A helical minibinder against an ArsR/SmtB family transcription factor

The target, an ArsR/SmtB family transcription factor from Microbacteriaceae: MERSILVDSTATPAITPEDADVARAVRVLALLAEPTRFRIILATQYGPMSVNHLADIVERSPAAVSQHLAKLRAAGLVRRESHGNQAFYSAVDEHAIAIAHAVAMQAEHHADGTSSQHHAGENPT

The starting binder, 64 residues long: MSREEKLRLLRRIFEVLVRAVIKAARRVMEGGGSEEDVRILKILARNLPNVARYTIKELEKLEQ

Folding the sequences together gives this model.
Amino acid sequence: MERSILVDSTATPAITPEDADVARAVRVLALLAEPTRFRIILATQYGPMSVNHLADIVERSPAAVSQHLAKLRAAGLVRRESHGNQAFYSAVDEHAIAIAHAVAMQAEHHADGTSSQHHAGENPT
Amino acid sequence: MSREEKLRLLRRIFEVLVRAVIKAARRVMEGGGSEEDVRILKILARNLPNVARYTIKELEKLEQ
């Protein structure tokens, strides 16, 4: 084993690896911050669905859903597969799905009556 | 998303998928089972176990 780790890099951009990770996370959060795209990601985790199926689920026009899917696809969060004359979409990035679930759980926690005040000191389970 | 909203979304997904599967199955039966119609039916039908599994997991959280 004669490989070594080089700290020098050539052509490294001005951002560090941690900055690039943060930038990717921010982009994913920005895409999921739109309520319809958020619901589309949640719906696509169960398997491929067409634009019309997703439109029915999220209660938006097929044109609006198609535009949201284009943004999600460009970001690599969904993939598109053609079956005959129909295009089907499914979630590709399990991390985006996990983020959407985590955000949904945080909102559920607040809606279930937990106050915004900090809980002082008792053994939470 | 509140638990009620999450369950409402799951119900809607299930409703849409069941309807889509029934429509796809009718197309296979009426069209003599073209390869494309059968492929679409399989895709949609496979989604149903996934939705059911996640619905059960969400309901099990209510039992805690």

The site centers on target Y46, whose ring lies against L10 and I13 of the binder's first helix and N47, N50, V51 and Y54 of its second. The first helix also covers target L42, A43, H53 and I57, with basic side chains reaching target E59 and E108. The second extends over target P48, H83 and F88. All structures and binding effects here are computed from modelled interfaces; none is measured. Mutations are in the binder, as are residues not marked as the target's.

1. Modelling M1Y/E36H/R39S suggests poorer binding than for the starting design, which remains the current lead. M1 originally lies on target F38 and L42, E36 hydrogen-bonds to the backbone of target G84, and R39 rests on target H83. Both ends of the interface are thus altered, but the mutant cannot be placed reliably, so its contacts are unknown.

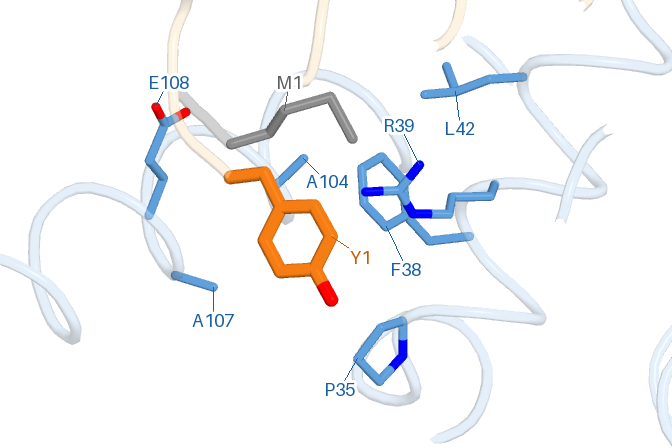
M1Y near target F38, R39, L42 and A104, with the old side chain gray, the new one orange and target residues blue. Throughout, dashed lines are the polar contacts of just the one model drawn; the text follows the consensus of the predictions, so the two can differ.

2. Carrying S2V/K6E/L44F, the binder is predicted to bind far worse than the current lead. S2 only grazes target E108, but K6 forms a salt bridge with it, which glutamate could turn into repulsion. Phenylalanine may also crowd the place of L44 against target H53 and F88. No dependable model of the complex is available to check either idea.

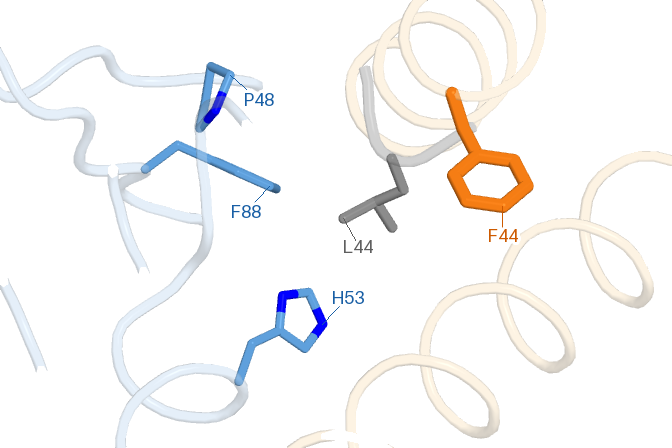
L44F, overlaid on the earlier design's pose, with target P48, H53 and F88.

3. With R12K/I13R/E36D, computed binding comes out far weaker, and the binder's position is uncertain. I13 normally sits among target A43, Y46 and I57, where burying a charged arginine would probably be costly. The other mutations keep their charges but shorten the side chains that reach target E59 and G84.

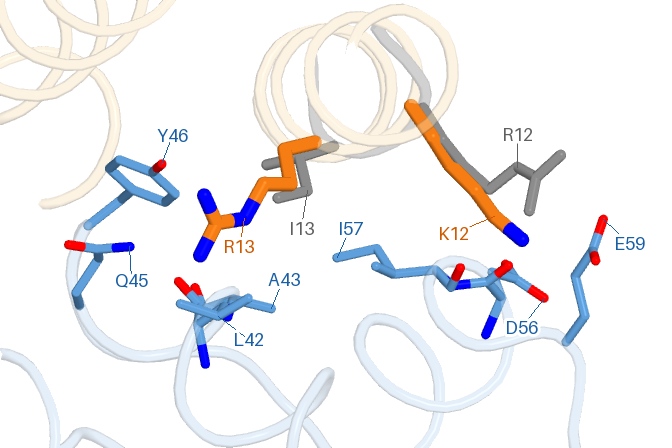
I13R and R12K, overlaid on the earlier design's pose, with target A43, Y46, I57 and E59.

4. Introducing S2L/N50W/V51M greatly decreases predicted affinity. N50 and V51 both touch target Y46 in the current lead, and N50 also hydrogen-bonds to its backbone. Larger side chains may not fit so close to this ring, although the mutant yields no trustworthy structure to show it.

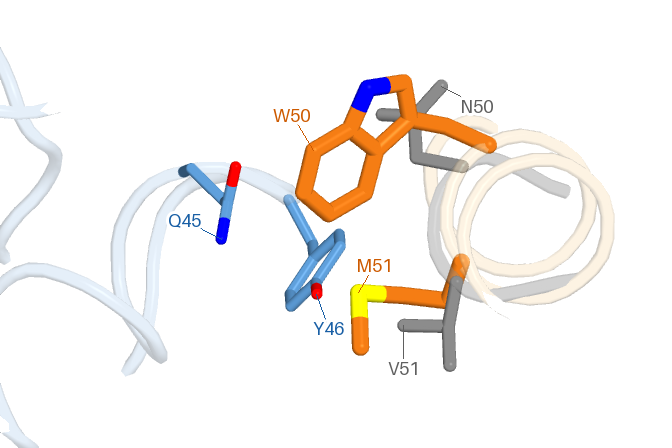
N50W and V51M, overlaid on the earlier design's pose, with target Q45 and Y46.

5. The interface after R12K/R39E/Y54D is predicted to be far more stable, and this mutant becomes the current lead. D54 stays against target Y46 and adds a hydrogen bond to it, a natural pairing of carboxylate and tyrosine. K12 keeps contact with target I57 but gives up the salt bridge to target E59, while E39 largely withdraws from target H83. The new hydrogen bond is an attractive explanation, though its effect is not isolated.

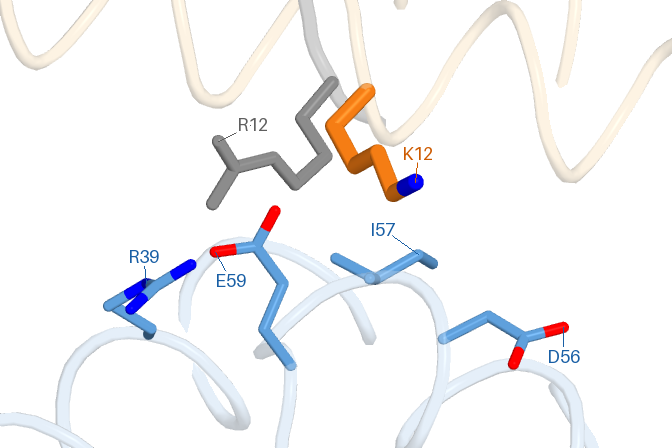
R12K with target R39, D56, I57 and E59.

6. For R8E/R11L/K57R the prediction is favorable, and all three mutations pass into the current lead. None of these positions holds a lasting contact with the target before or after, so contacts do not explain the gain. The binder does lose positive charge, which might matter at longer range.

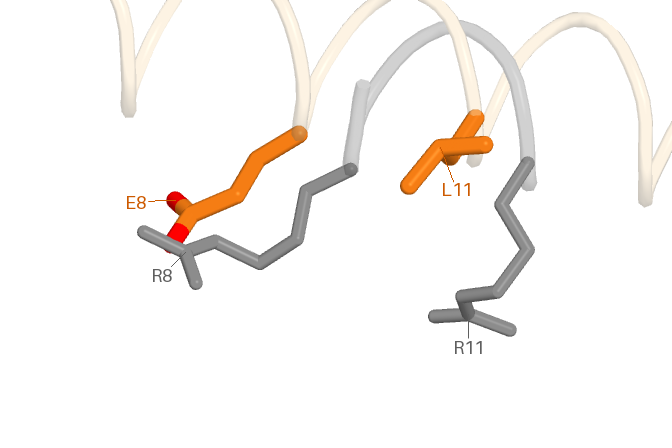
R8E and R11L, with no target residue near enough to draw.

7. Modelling A20P/V51T/D54E suggests far poorer binding, with no well-defined complex. A20 lies against target H53 from within the first helix, which proline is likely to distort. Beside target Y46, threonine makes a nonpolar contact partly polar, and glutamate lengthens the side chain that supplies the hydrogen bond.

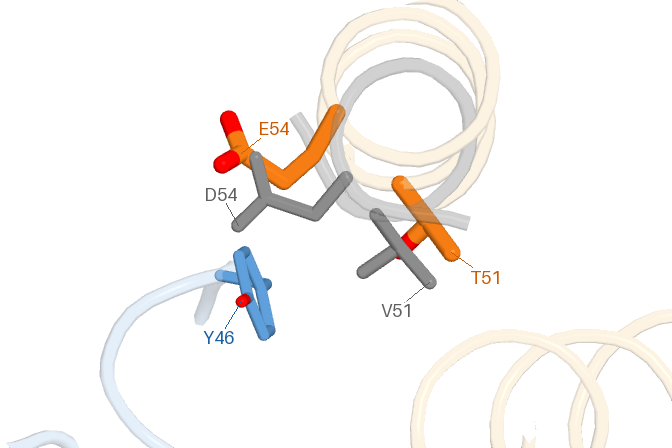
D54E and V51T with target Y46.

8. Carrying I13A/R19E/L44M, the binder is expected to bind far worse. A13 still touches target Y46 and I57 but no longer reaches target A43, and D54 loses its hydrogen bond to target Y46. M44 preserves the contacts with target H53 and F88, and position 19 stays unengaged. An underfilled hydrophobic pocket at position 13 is a reasonable inference.

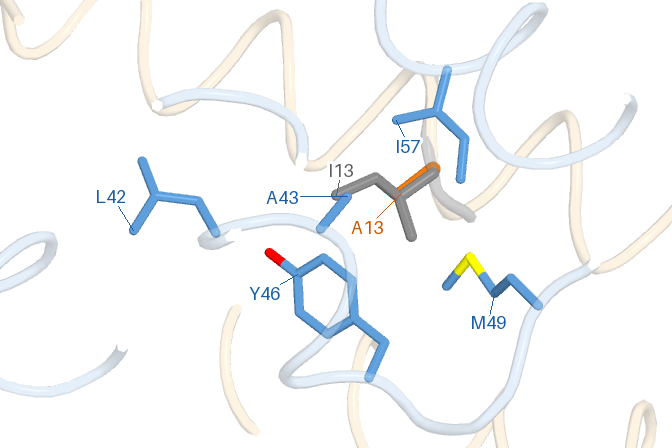
I13A with target L42, A43, Y46, M49 and I57.

9. With K6V/E39F/V51L, modelled binding comes out far weaker. V6 gains contact with target A104 and M105, F39 spreads over target P48, H83 and F88, and L51 stays on target Y46. Meanwhile I40 and I43 both lose target H83. The new ring may displace packing that is worth more than it adds.

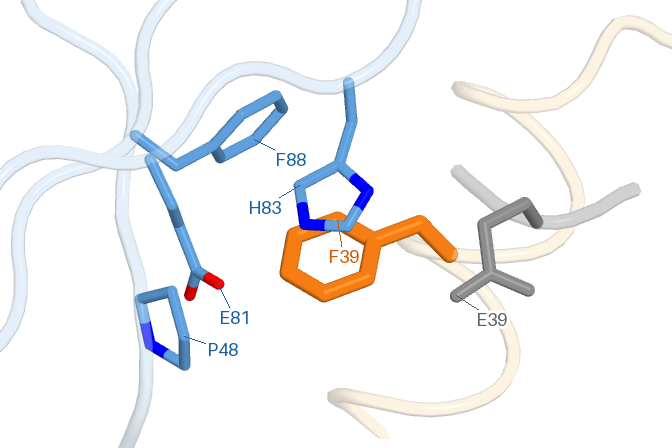
E39F with target P48, E81, H83 and F88.

10. Introducing L9I/L44D/D54N sharply lowers predicted affinity. Residue 9 shifts from target L42 to target R39, and the short, charged D44 scarcely reaches target H53 and F88, which leucine had covered. N54 still touches target Y46 but makes no hydrogen bond to it. Each mutation gives up an interaction, and any could contribute.

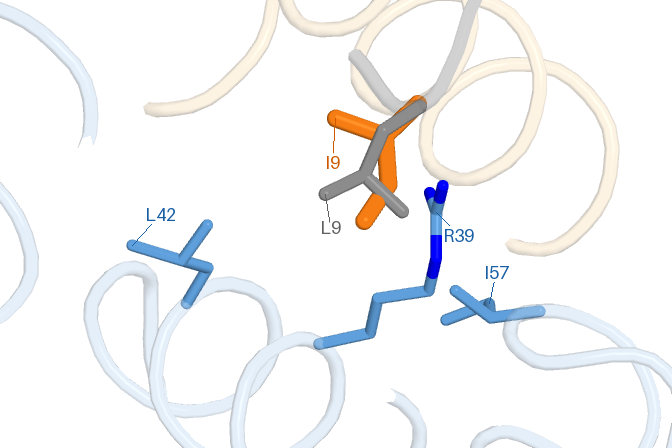
L9I with target R39, L42 and I57.

11. The interface after A20V/E36S/E39M is predicted to be much less stable. S36 loses the hydrogen bond that E36 makes to the backbone of target N85 in the current lead. V20 keeps contact with target H53 while L44 loses it, perhaps because the bulkier valine intrudes. Packing of M39 on target H83 and new salt bridges from K12 and R19 to target D56 evidently do not compensate.

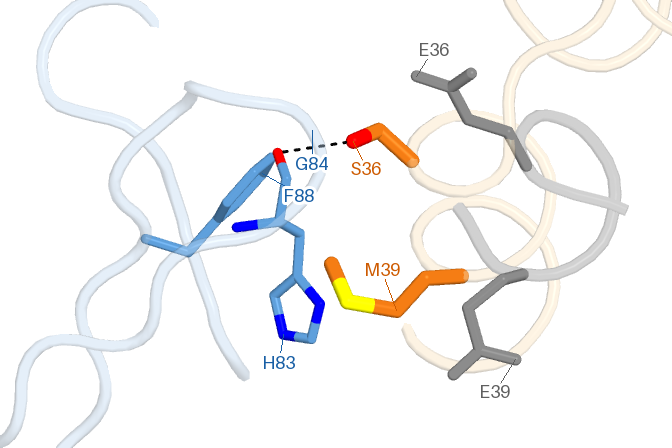
E36S and E39M with target H83, G84 and F88, the old binder overlaid on the new pose.

12. For R3E/K12R/D54R the computed effect is unfavorable. R12 gains a hydrogen bond to the backbone of target D56, and R54 bonds to target H101 where D54 had bonded to target Y46. E3 replaces a salt bridge to target E108 with a close approach of like charges. That repulsion and the changed bonding at position 54 are both plausible costs.

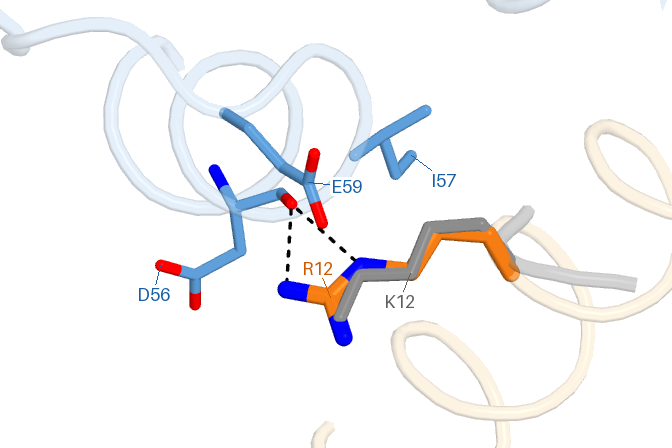
K12R with target D56, I57 and E59.

13. Modelling E36N/I40S/I43Y suggests much poorer binding. N36 lets go of target G84 and N85, and S40 exchanges packing on target H83 and F88 for a hydrogen bond to that histidine. Y43 adds contact with target F88 and a hydrogen bond to target E81, while L44 leaves target H53. Such bonds compete with water and may repay little of the lost nonpolar contact.

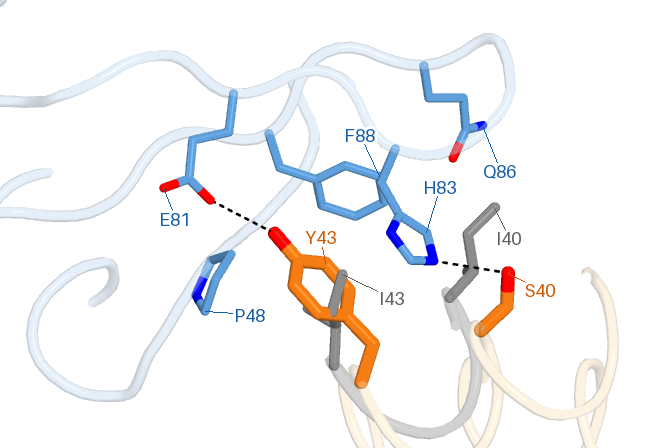
I43Y and I40S with target P48, E81, H83 and F88.

14. Carrying K6Y/L9F/N47A, the binder is predicted to bind better and becomes the current lead. K6, by now only brushing target E108, gives way to a tyrosine on target M105. F9 retains target L42 and also reaches target R39 and I57. A47 keeps target Y46 but surrenders target G47 and a hydrogen bond to the backbone of target P48. Broader aromatic packing plausibly outweighs that loss, although the mutations are not tested separately.

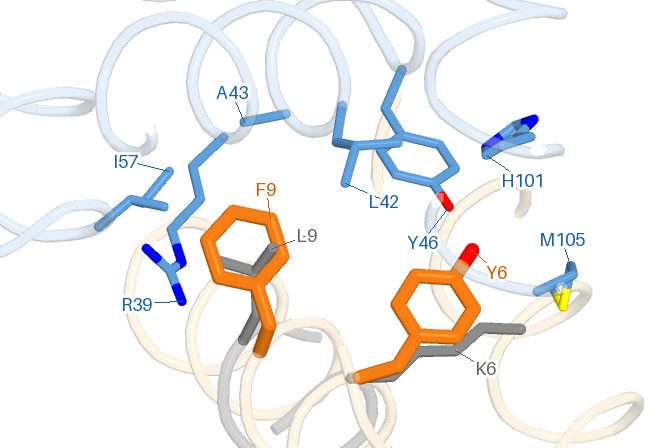
L9F and K6Y with target R39, L42, I57 and M105.

15. With L17Y/E36R/V51I, computed binding comes out far weaker. Y17 keeps target M49 and adds a hydrogen bond to the backbone of target G47, while R36 and I51 retain their predecessors' contacts with target G84 and Y46. M1 slips off target R39, but the contacts hardly account for so large a loss. Crowding by the larger side chains is one possibility.

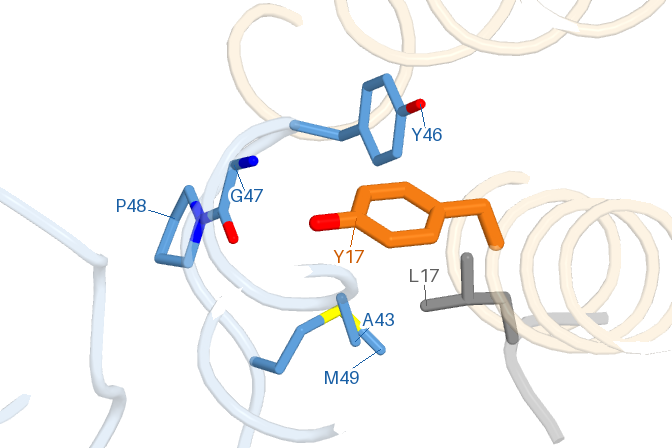
L17Y with target Y46, G47, P48 and M49.

16. Introducing I22K/L44H/L62M leaves predicted affinity about unchanged, and the current lead is kept. Positions 22 and 62 have no persistent target contact in either form. H44 rests on target F88, whereas leucine rests on target H53. This position can apparently accept a polar ring that maintains some packing.

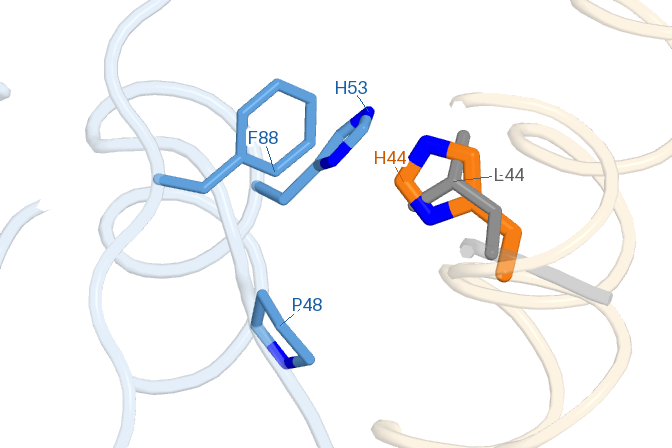
L44H with target P48, H53 and F88.

17. The interface after K12N/E39S/D54F is expected to be far less stable. F54 lies against target Y46 and H101, but its side chain cannot hydrogen-bond. N12 trades packing on target I57 for a bond to its backbone, and residue 39 remains marginal. M1 also loses its backbone hydrogen bond with target E108. The result is consistent with a preference for aspartate at position 54, without isolating it.

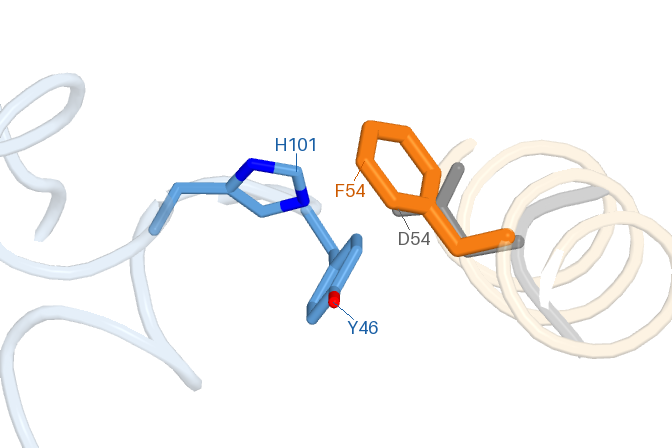
D54F with target Y46 and H101.

18. For R3L/R53E/E58I essentially no effect is predicted, so the current lead stands. L3 and I58 both settle on target M105, and position 53 stays out of contact. Target E108 loses its salt bridge with R3 and its backbone bond with M1, but is relieved of the nearby negative charge of E58. These gains and losses may cancel.

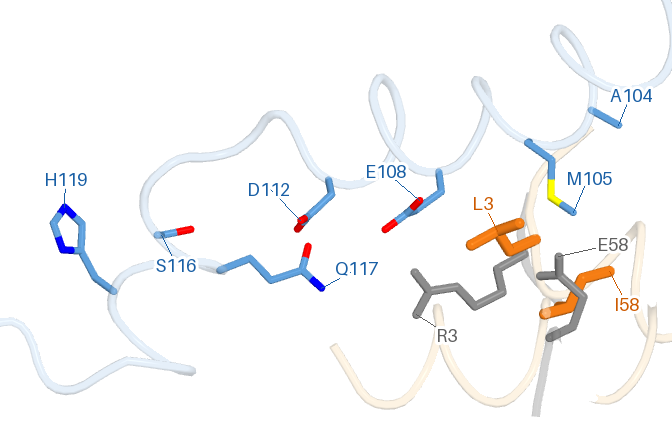
R3L and E58I with target A104, M105, E108 and D112.

19. Modelling I13V/D54E/L62V suggests poorer binding. V13, a carbon smaller than isoleucine, holds target I57 but loses target A43 and Y46. The longer E54 hydrogen-bonds to target H101 instead of target Y46, and A47 also parts from that tyrosine. As position 62 makes no steady contact, a looser hold on target Y46 is the likeliest reading.

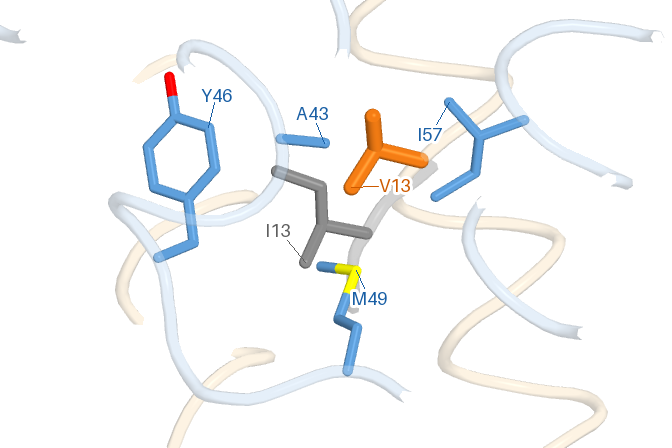
I13V with target A43, Y46, M49 and I57.

The best design overall is mutant 14, which combines R12K/R39E/Y54D, R8E/R11L/K57R and K6Y/L9F/N47A. It is predicted to bind far better than the starting design, through a confidently modelled interface.

Its sequence: MSREEYLEFLLKIFEVLVRAVIKAARRVMEGGGSEEDVEILKILARALPNVARDTIRELEKLEQ

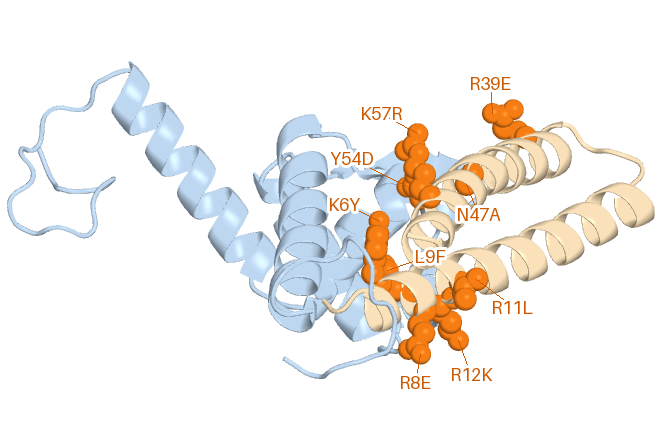
The final complex, with the target pale blue, the binder pale orange and side chains that differ from the start as orange spheres.

The predictions favor a binder that encloses target Y46 with closely fitted side chains, here L10, I13, A47, N50, V51 and D54. Because mutations always come in groups, preferences at single positions are inferences. Isoleucine appears best at position 13, where mutants bearing alanine, valine or arginine all fare worse. Valine appears best at 51, where methionine, leucine, isoleucine and threonine all accompany large losses. At 54, only aspartate among the residues tried hydrogen-bonds to target Y46.

Around this center, the models favor mostly nonpolar coverage: aromatic residues at 6 and 9 for target M105, L42 and I57, the aliphatic V16, L17 and A20 for target M49 and H53, and I40, I43 and L44 for target P48, H53 and H83. Histidine is tolerated at 44, and either a salt bridge or hydrophobic packing seems to serve at position 3. Glutamate is the safer choice at 36 and 39, since every mutant that replaces it fares worse, though the contacts give no full reason.

The predictions argue against charge in the hydrophobic positions, proline within the first helix, and further acidic residues facing target E108. Added hydrogen bonds and salt bridges at the margins are not predicted to make up for disturbed packing.